User: The target is a HIT domain-containing protein from Paenalcaligenes: MFELHPALQADTFFLGQLELCDVLLNNNSSYLWVILVPRRAEIREIYELSLTDQQQLMMECSHVSEKLARYSTANKMNLAAFGNQVPQLHLHIIARHHVDPAWPQPAWLNLATQPYERQKAQALLQDLRQLLGV

The starting design is a 78-residue minibinder: LSKEEKEEIKKEAREFFKNMRKELREVRKKIKKEYKAGGSELEIALSNIDTIFNNAAKAKIKELSKYLDAPEILDVYQ

Predicted starting complex, target first:
Amino acid sequence: MFELHPALQADTFFLGQLELCDVLLNNNSSYLWVILVPRRAEIREIYELSLTDQQQLMMECSHVSEKLARYSTANKMNLAAFGNQVPQLHLHIIARHHVDPAWPQPAWLNLATQPYERQKAQALLQDLRQLLGV
Amino acid sequence: LSKEEKEEIKKEAREFFKNMRKELREVRKKIKKEYKAGGSELEIALSNIDTIFNNAAKAKIKELSKYLDAPEILDVYQ
């Protein structure tokens, strides 16, 4: 049975579900940063997914990436998967601006988290749900 | 830091903030064009980008505070 890892739940807001993935907003207001988690039990690596699911995962990553890029007028989009601490397969999709604090370094190396203000988070979640079709 | 190194830091900082303000204006302009009808979606998208750029400015100011005092930071921020 698929369950979202507790650490992912703790650090994010739930946006909704695409065909394959749970969609999460990372709670760091310095970046527009979404996380996709394929709803498949005991999956740690992309290659453990069926071929059909691998293709669906890439289509959903592409869909989300395009929507976020336009929404934020990003200079670049980053796509990454790690799993060294949270082994459940999850993909980060991060809108980058030349002025962001970590540029040009990976955003996930910046440990200074700026949580969303509560009302701004709720408003943004509503916008993003509509934007992403979740 | 030498006097020359400190002046170089100030020069680079002024350019950074000048560029950041220019980029924010351009990004806001593109967002407004995308959501021309306005409404809450436009206001939320603008609020989000303003938050991102404000946090970037805060991060830069924190970095500069290692080398510059508060009056010097205020001067280069303008």

Where does it sit?

Expert: Two binder helices lie against the target's loops around Ser30 and Val99 and its helices carrying Tyr71 and Leu124. All structures and outcomes here are computed, not measured. Mutations are in the binder, the residues they contact are the target's, and each variant is compared with the parent, the best design so far.

User: Binder Glu34 forms a salt bridge with Arg70, and Ile44 rests against Ala123, Leu124 and Asp127. Would an E34W, I44Y variant lose grip?

Expert: Yes, its predicted grip loosens greatly, and no reliable pose emerges. Losing the charge pair or crowding the target helix with an aromatic ring could each be responsible.

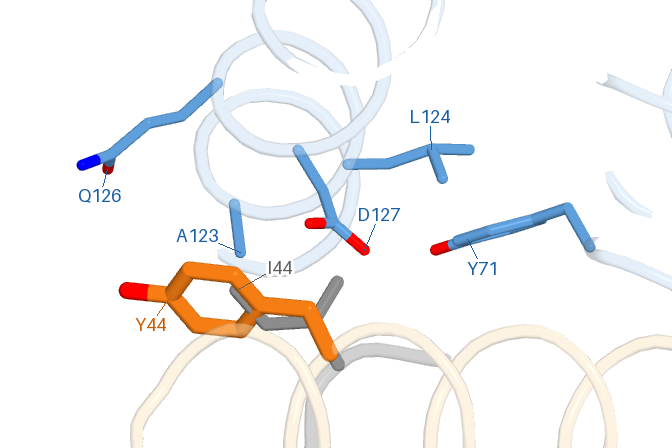
I44Y near target Ala123, Leu124 and Asp127, with the old side chain gray, the new one orange and target residues blue. Each close-up shows one of several predicted models, with close polar atoms joined by dashes; the text goes by what most predictions agree on, which may be fewer bonds.

User: Glu41 grazes Asp127 and Gln130, while Ile52 lies on Ser30. Is E41N with I52T likely to strengthen binding?

Expert: No, it is predicted to weaken it. Asn41 hydrogen-bonds to Asp127 and Thr52 to Ser30's backbone, but the Arg70 salt bridge and packing on Tyr71 and Leu124 disappear. The new bonds apparently do not compensate.

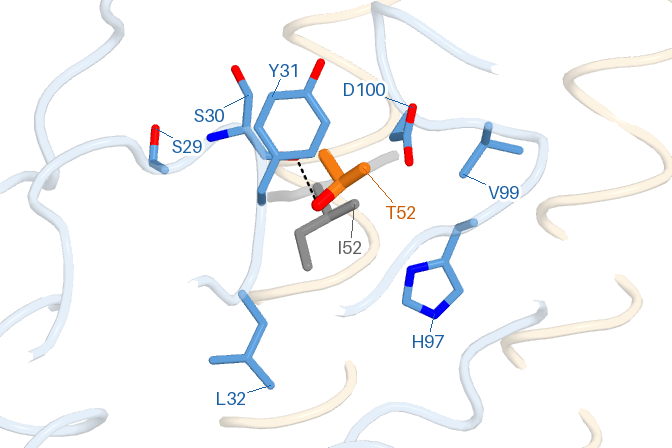
I52T near target Ser30, Val99 and Asp100.

User: Ile31 skims Tyr71 and Thr73, and Ala45 sits against Tyr71. Describe the change in predicted affinity from I31V with A45E.

Expert: Predicted affinity falls sharply, with no dependable pose. A charged glutamate may not fit where alanine meets the ring, though I31V could contribute.

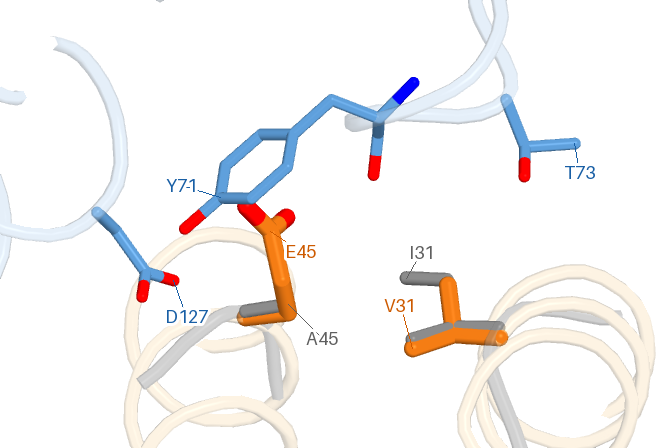
A45E and I31V near target Tyr71 and Thr73, overlaid on the parent's pose.

User: Tyr35, in a binder loop, leans on Tyr71. With Y35H, would binding get stronger?

Expert: No, predicted binding stays about the same. Histidine only brushes Tyr71, suggesting the larger ring adds little. The starting design remains the parent.

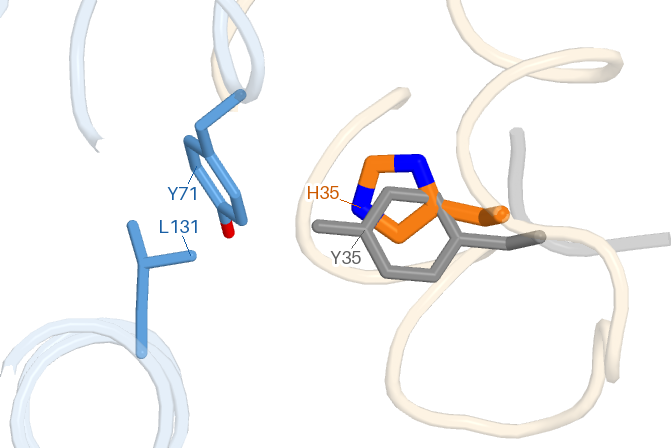
Y35H near target Tyr71.

User: Met20 lies against Val99, and Glu41 hardly reaches Asp127 and Gln130. Would M20K with E41T loosen the grip?

Expert: No, the modelled grip tightens, making this the parent. Lys20 keeps the Val99 contact and hydrogen-bonds to the backbone of His98 and Asp100, while Thr41 makes little contact. Lysine's amine suits backbone carbonyls, but removing an acid near Asp127 may also help.

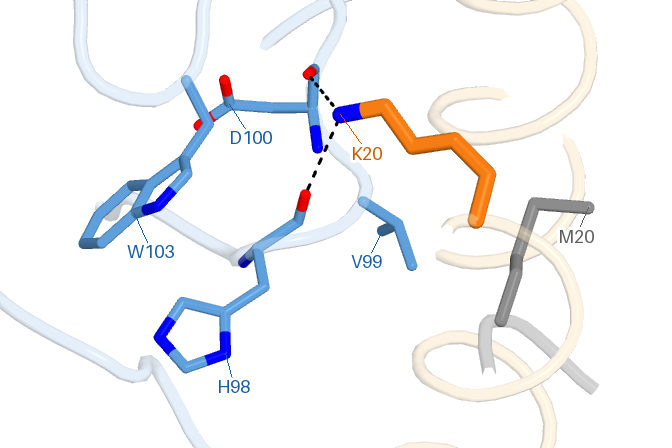
M20K near target His98, Val99 and Asp100.

User: Asn48 now only grazes Leu32, Tyr116 and Leu124. Is N48L likely to strengthen binding?

Expert: Yes, the prediction improves, and N48L is kept. Leu48 packs against Leu32, and binder Thr51 gains contact with Ser29. This greasy patch probably prefers a hydrocarbon to a polar amide.

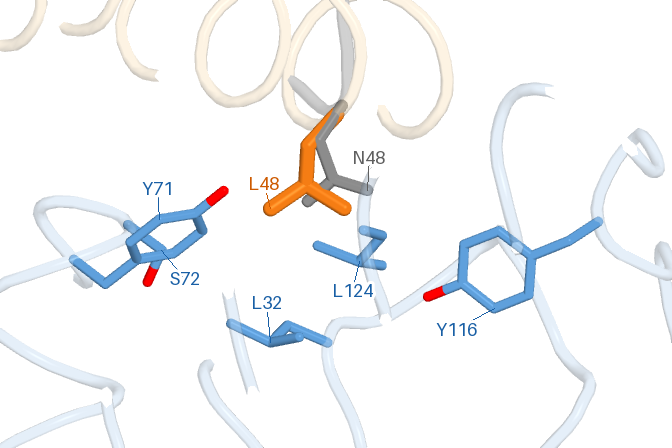
N48L near target Leu32, Tyr116 and Leu124.

User: Ile44 covers Ala123, Leu124 and Asp127, and Leu48 meets Leu32. How does predicted affinity change under I44A with L48F?

Expert: It drops steeply. Ala44 has no lasting contact, and although Phe48 reaches Leu32 and Ser72, binder Tyr35 loses a hydrogen bond and Ile52 leaves Ser30. Alanine may be too short, phenylalanine too bulky, or both.

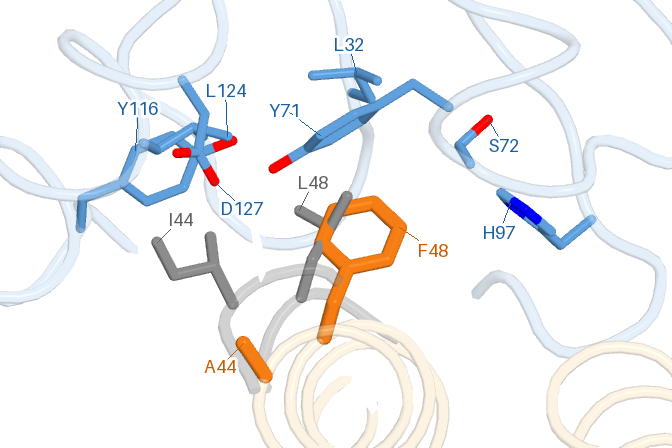
L48F and I44A near target Leu32, Ser72 and Leu124.

User: Asn55 hydrogen-bonds to Ser29 and Ser30, and Ala56 touches Pro101. If the binder carried N55S and A56V, would it bind more strongly?

Expert: No, computed binding is much weaker. Ser55 bonds only to Ser29, Val56 adds contact with Asp100, and several contacts elsewhere shift. Serine seems too short to bridge both target serines, though valine's bulk may share the blame.

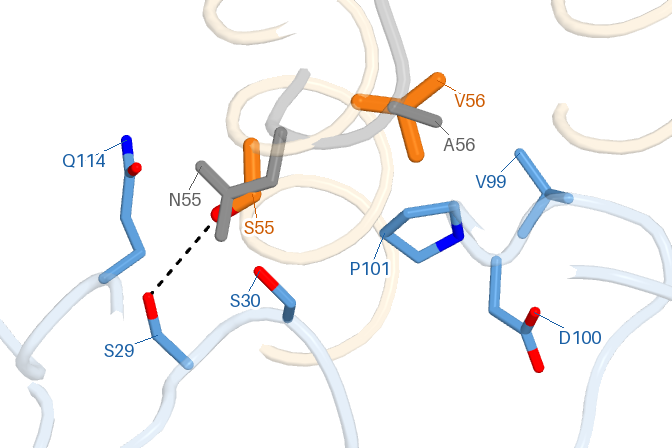
N55S and A56V near target Ser29, Ser30 and Pro101.

User: Lys30 rests on Thr73. Would K30R cost any grip?

Expert: No, predicted grip is essentially unchanged, and the parent stays. Arg30 adds a hydrogen bond to Thr73's backbone, perhaps worth little because water competes for it.

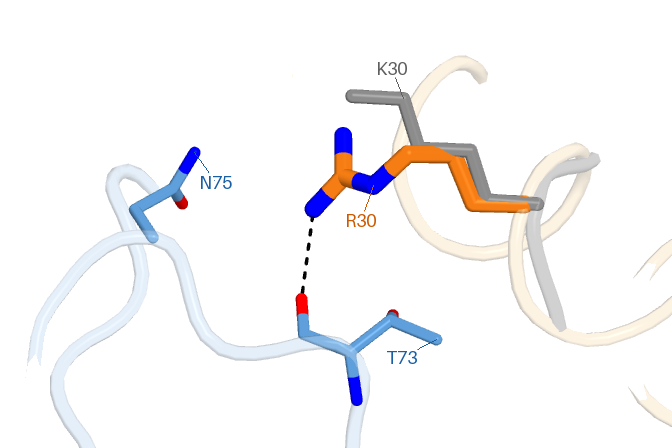
K30R near target Thr73.

User: Besides bonding to the two serines, Asn55 packs against Gln114. Is N55G likely to help binding?

Expert: No, it is predicted to weaken it severely, leaving no credible pose. Glycine removes the amide and tends to destabilize helices. As the sole mutation, it marks Asn55 as important.

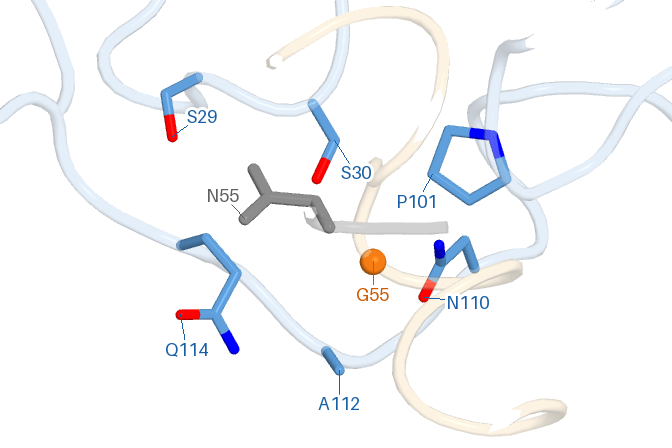
N55G near target Ser29, Ser30 and Gln114, overlaid on the parent's pose.

User: Lys58 only brushes Gln114. Describe the effect of K58A on predicted affinity.

Expert: Predicted affinity falls. Ala58 makes no steady contact, but losing so faint a touch hardly explains the result.

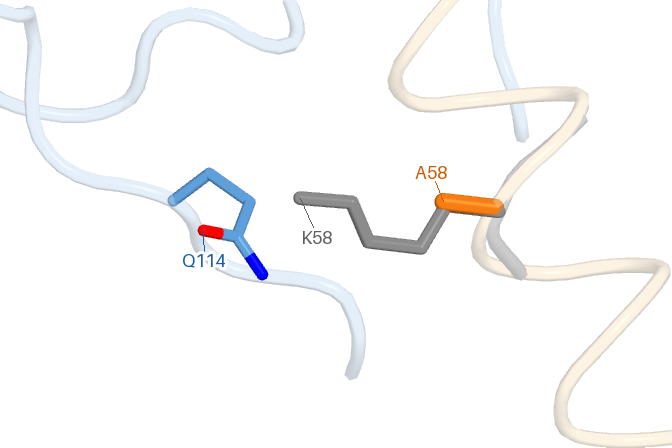
K58A near target Gln114.

User: Lys20 bonds to the backbone of His98 and Asp100, and Leu48 contacts Leu32. Would K20N with L48F bind more strongly?

Expert: No, predicted binding weakens drastically, without a trustworthy pose. Asparagine probably cannot match lysine's reach. Both Phe48 variants also fare badly, although neither isolates that mutation.

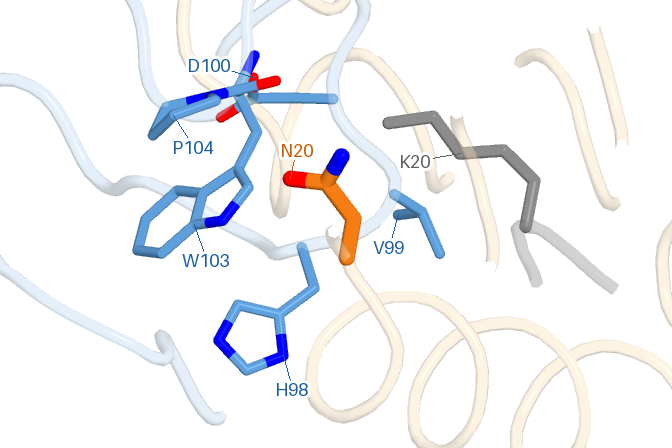
K20N near target His98, Val99 and Asp100, overlaid on the parent's pose.

User: Tyr35 now hydrogen-bonds to Tyr71's backbone, and Ile44 lies on Ala123, Leu124 and Asp127. Would a Y35H, I44V variant lose grip?

Expert: No, its predicted grip tightens, and it becomes the parent. His35 keeps the bond and packs on Tyr71, Val44 retains all three partners, and binder Ile31 and Glu34 settle against Thr73. Smaller side chains may let the helices seat closer. Y35H alone was neutral, but in a different parent, so the credit cannot be assigned.

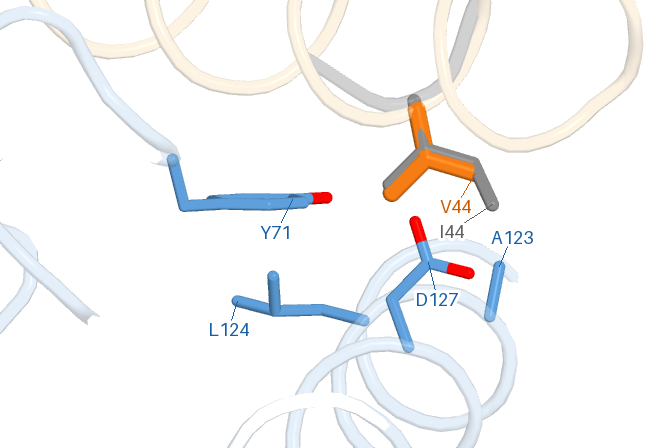
I44V near target Ala123, Leu124 and Asp127.

User: Ile52 nestles among Ser30, Tyr31, Val99 and Asp100, while Phe53 skims Val99. Is I52H with F53V likely to strengthen binding?

Expert: No, the model has it weakening. His52 bonds to the backbone of Ser29 and Ser30 but leaves Val99 and Asp100. Val53 meets Val99, and binder Asn55 loses its packing on Ser30. As with threonine, polarity at 52 may be unhelpful, though both variants carry a second mutation.

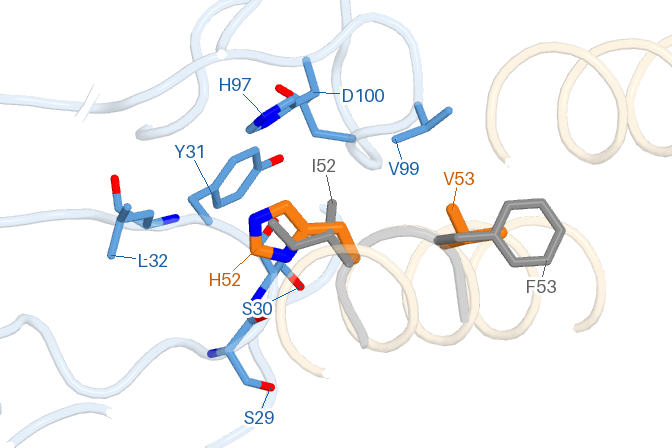
I52H and F53V near target Ser29, Ser30 and Val99.

User: With Ile52 in that same niche, what does I52V do to predicted affinity?

Expert: Predicted affinity holds about steady, and the parent stays. Val52 gives up Tyr31 but keeps the other three partners, so a slightly smaller nonpolar side chain seems sufficient.

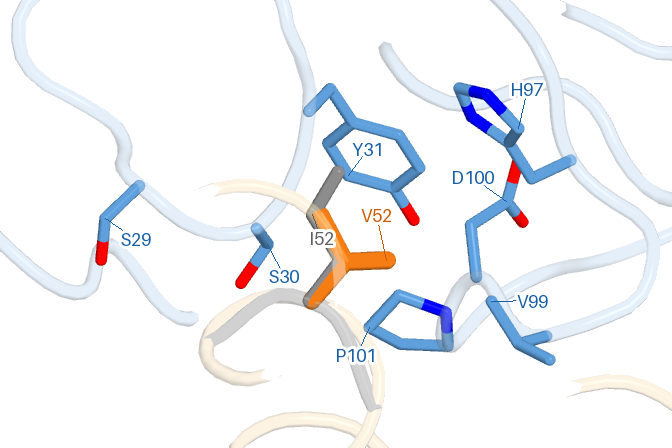
I52V near target Ser30, Tyr31, Val99 and Asp100.

User: Val27 barely reaches Ser72, Thr73 and His97, and Glu34 lies against Arg70 and Thr73. With V27L and E34L, would binding get stronger?

Expert: No, it is expected to weaken instead. Leu27 packs on Thr73 and His97 and Leu34 moves to Tyr71, but binder Ile49 loses His97 and Val99. The new packing may displace better contacts, and leucine cannot complement Arg70's charge.

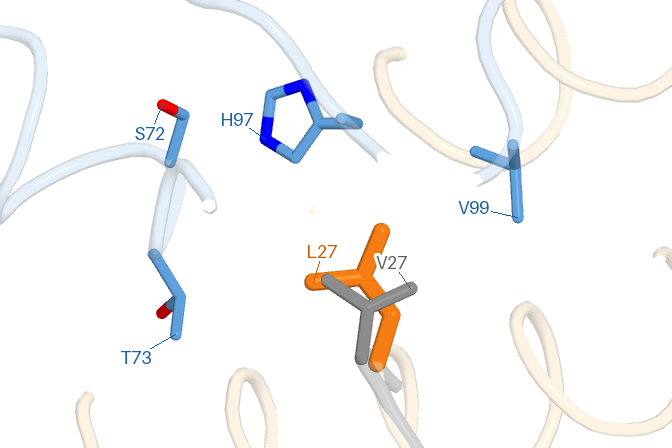
V27L near target Thr73 and His97.

User: Which design is best overall?

Expert: The one carrying M20K, Y35H, E41T, I44V and N48L, predicted to bind far better than the start, with a confidently modelled interface: LSKEEKEEIKKEAREFFKNKRKELREVRKKIKKEHKAGGSTLEVALSLIDTIFNNAAKAKIKELSKYLDAPEILDVYQ

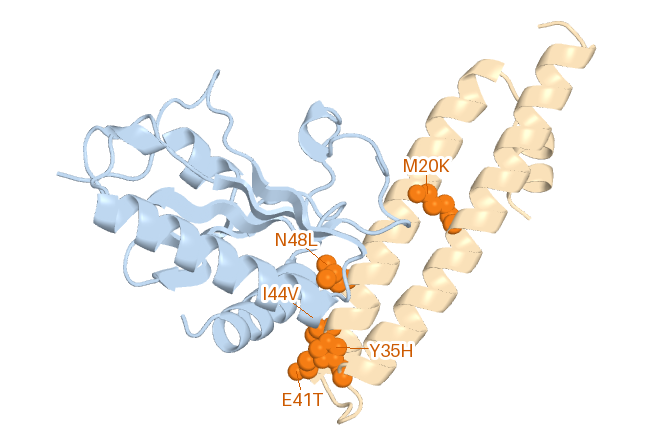
The final complex, with the target pale blue, the binder pale orange and side chains differing from the start as orange spheres.

User: What does this target want from a binder?

Expert: The predictions favor a strip of modestly sized nonpolar side chains on the binder's second helix: valine or isoleucine at 44 against Leu124, alanine at 45 against Tyr71, leucine at 48 against Leu32, and Ile49 with isoleucine or valine at 52 against Val99.

Around that strip, they favor well-placed polar groups: Asn55 bridging target Ser29 and Ser30, Lys20 reaching the backbone of His98 and Asp100, and Glu34 beside Arg70. Lys58 is worth keeping, while 30 accepts lysine or arginine and 35 histidine or tyrosine.

They disfavor shortening Asn55 and, less certainly because the mutations come in pairs, shortening Lys20, aromatics at 44 or 48, alanine at 44, an acid at 45, and polar residues at 52. Extra hydrogen bonds bring no predicted gain by themselves, particularly when packing is lost.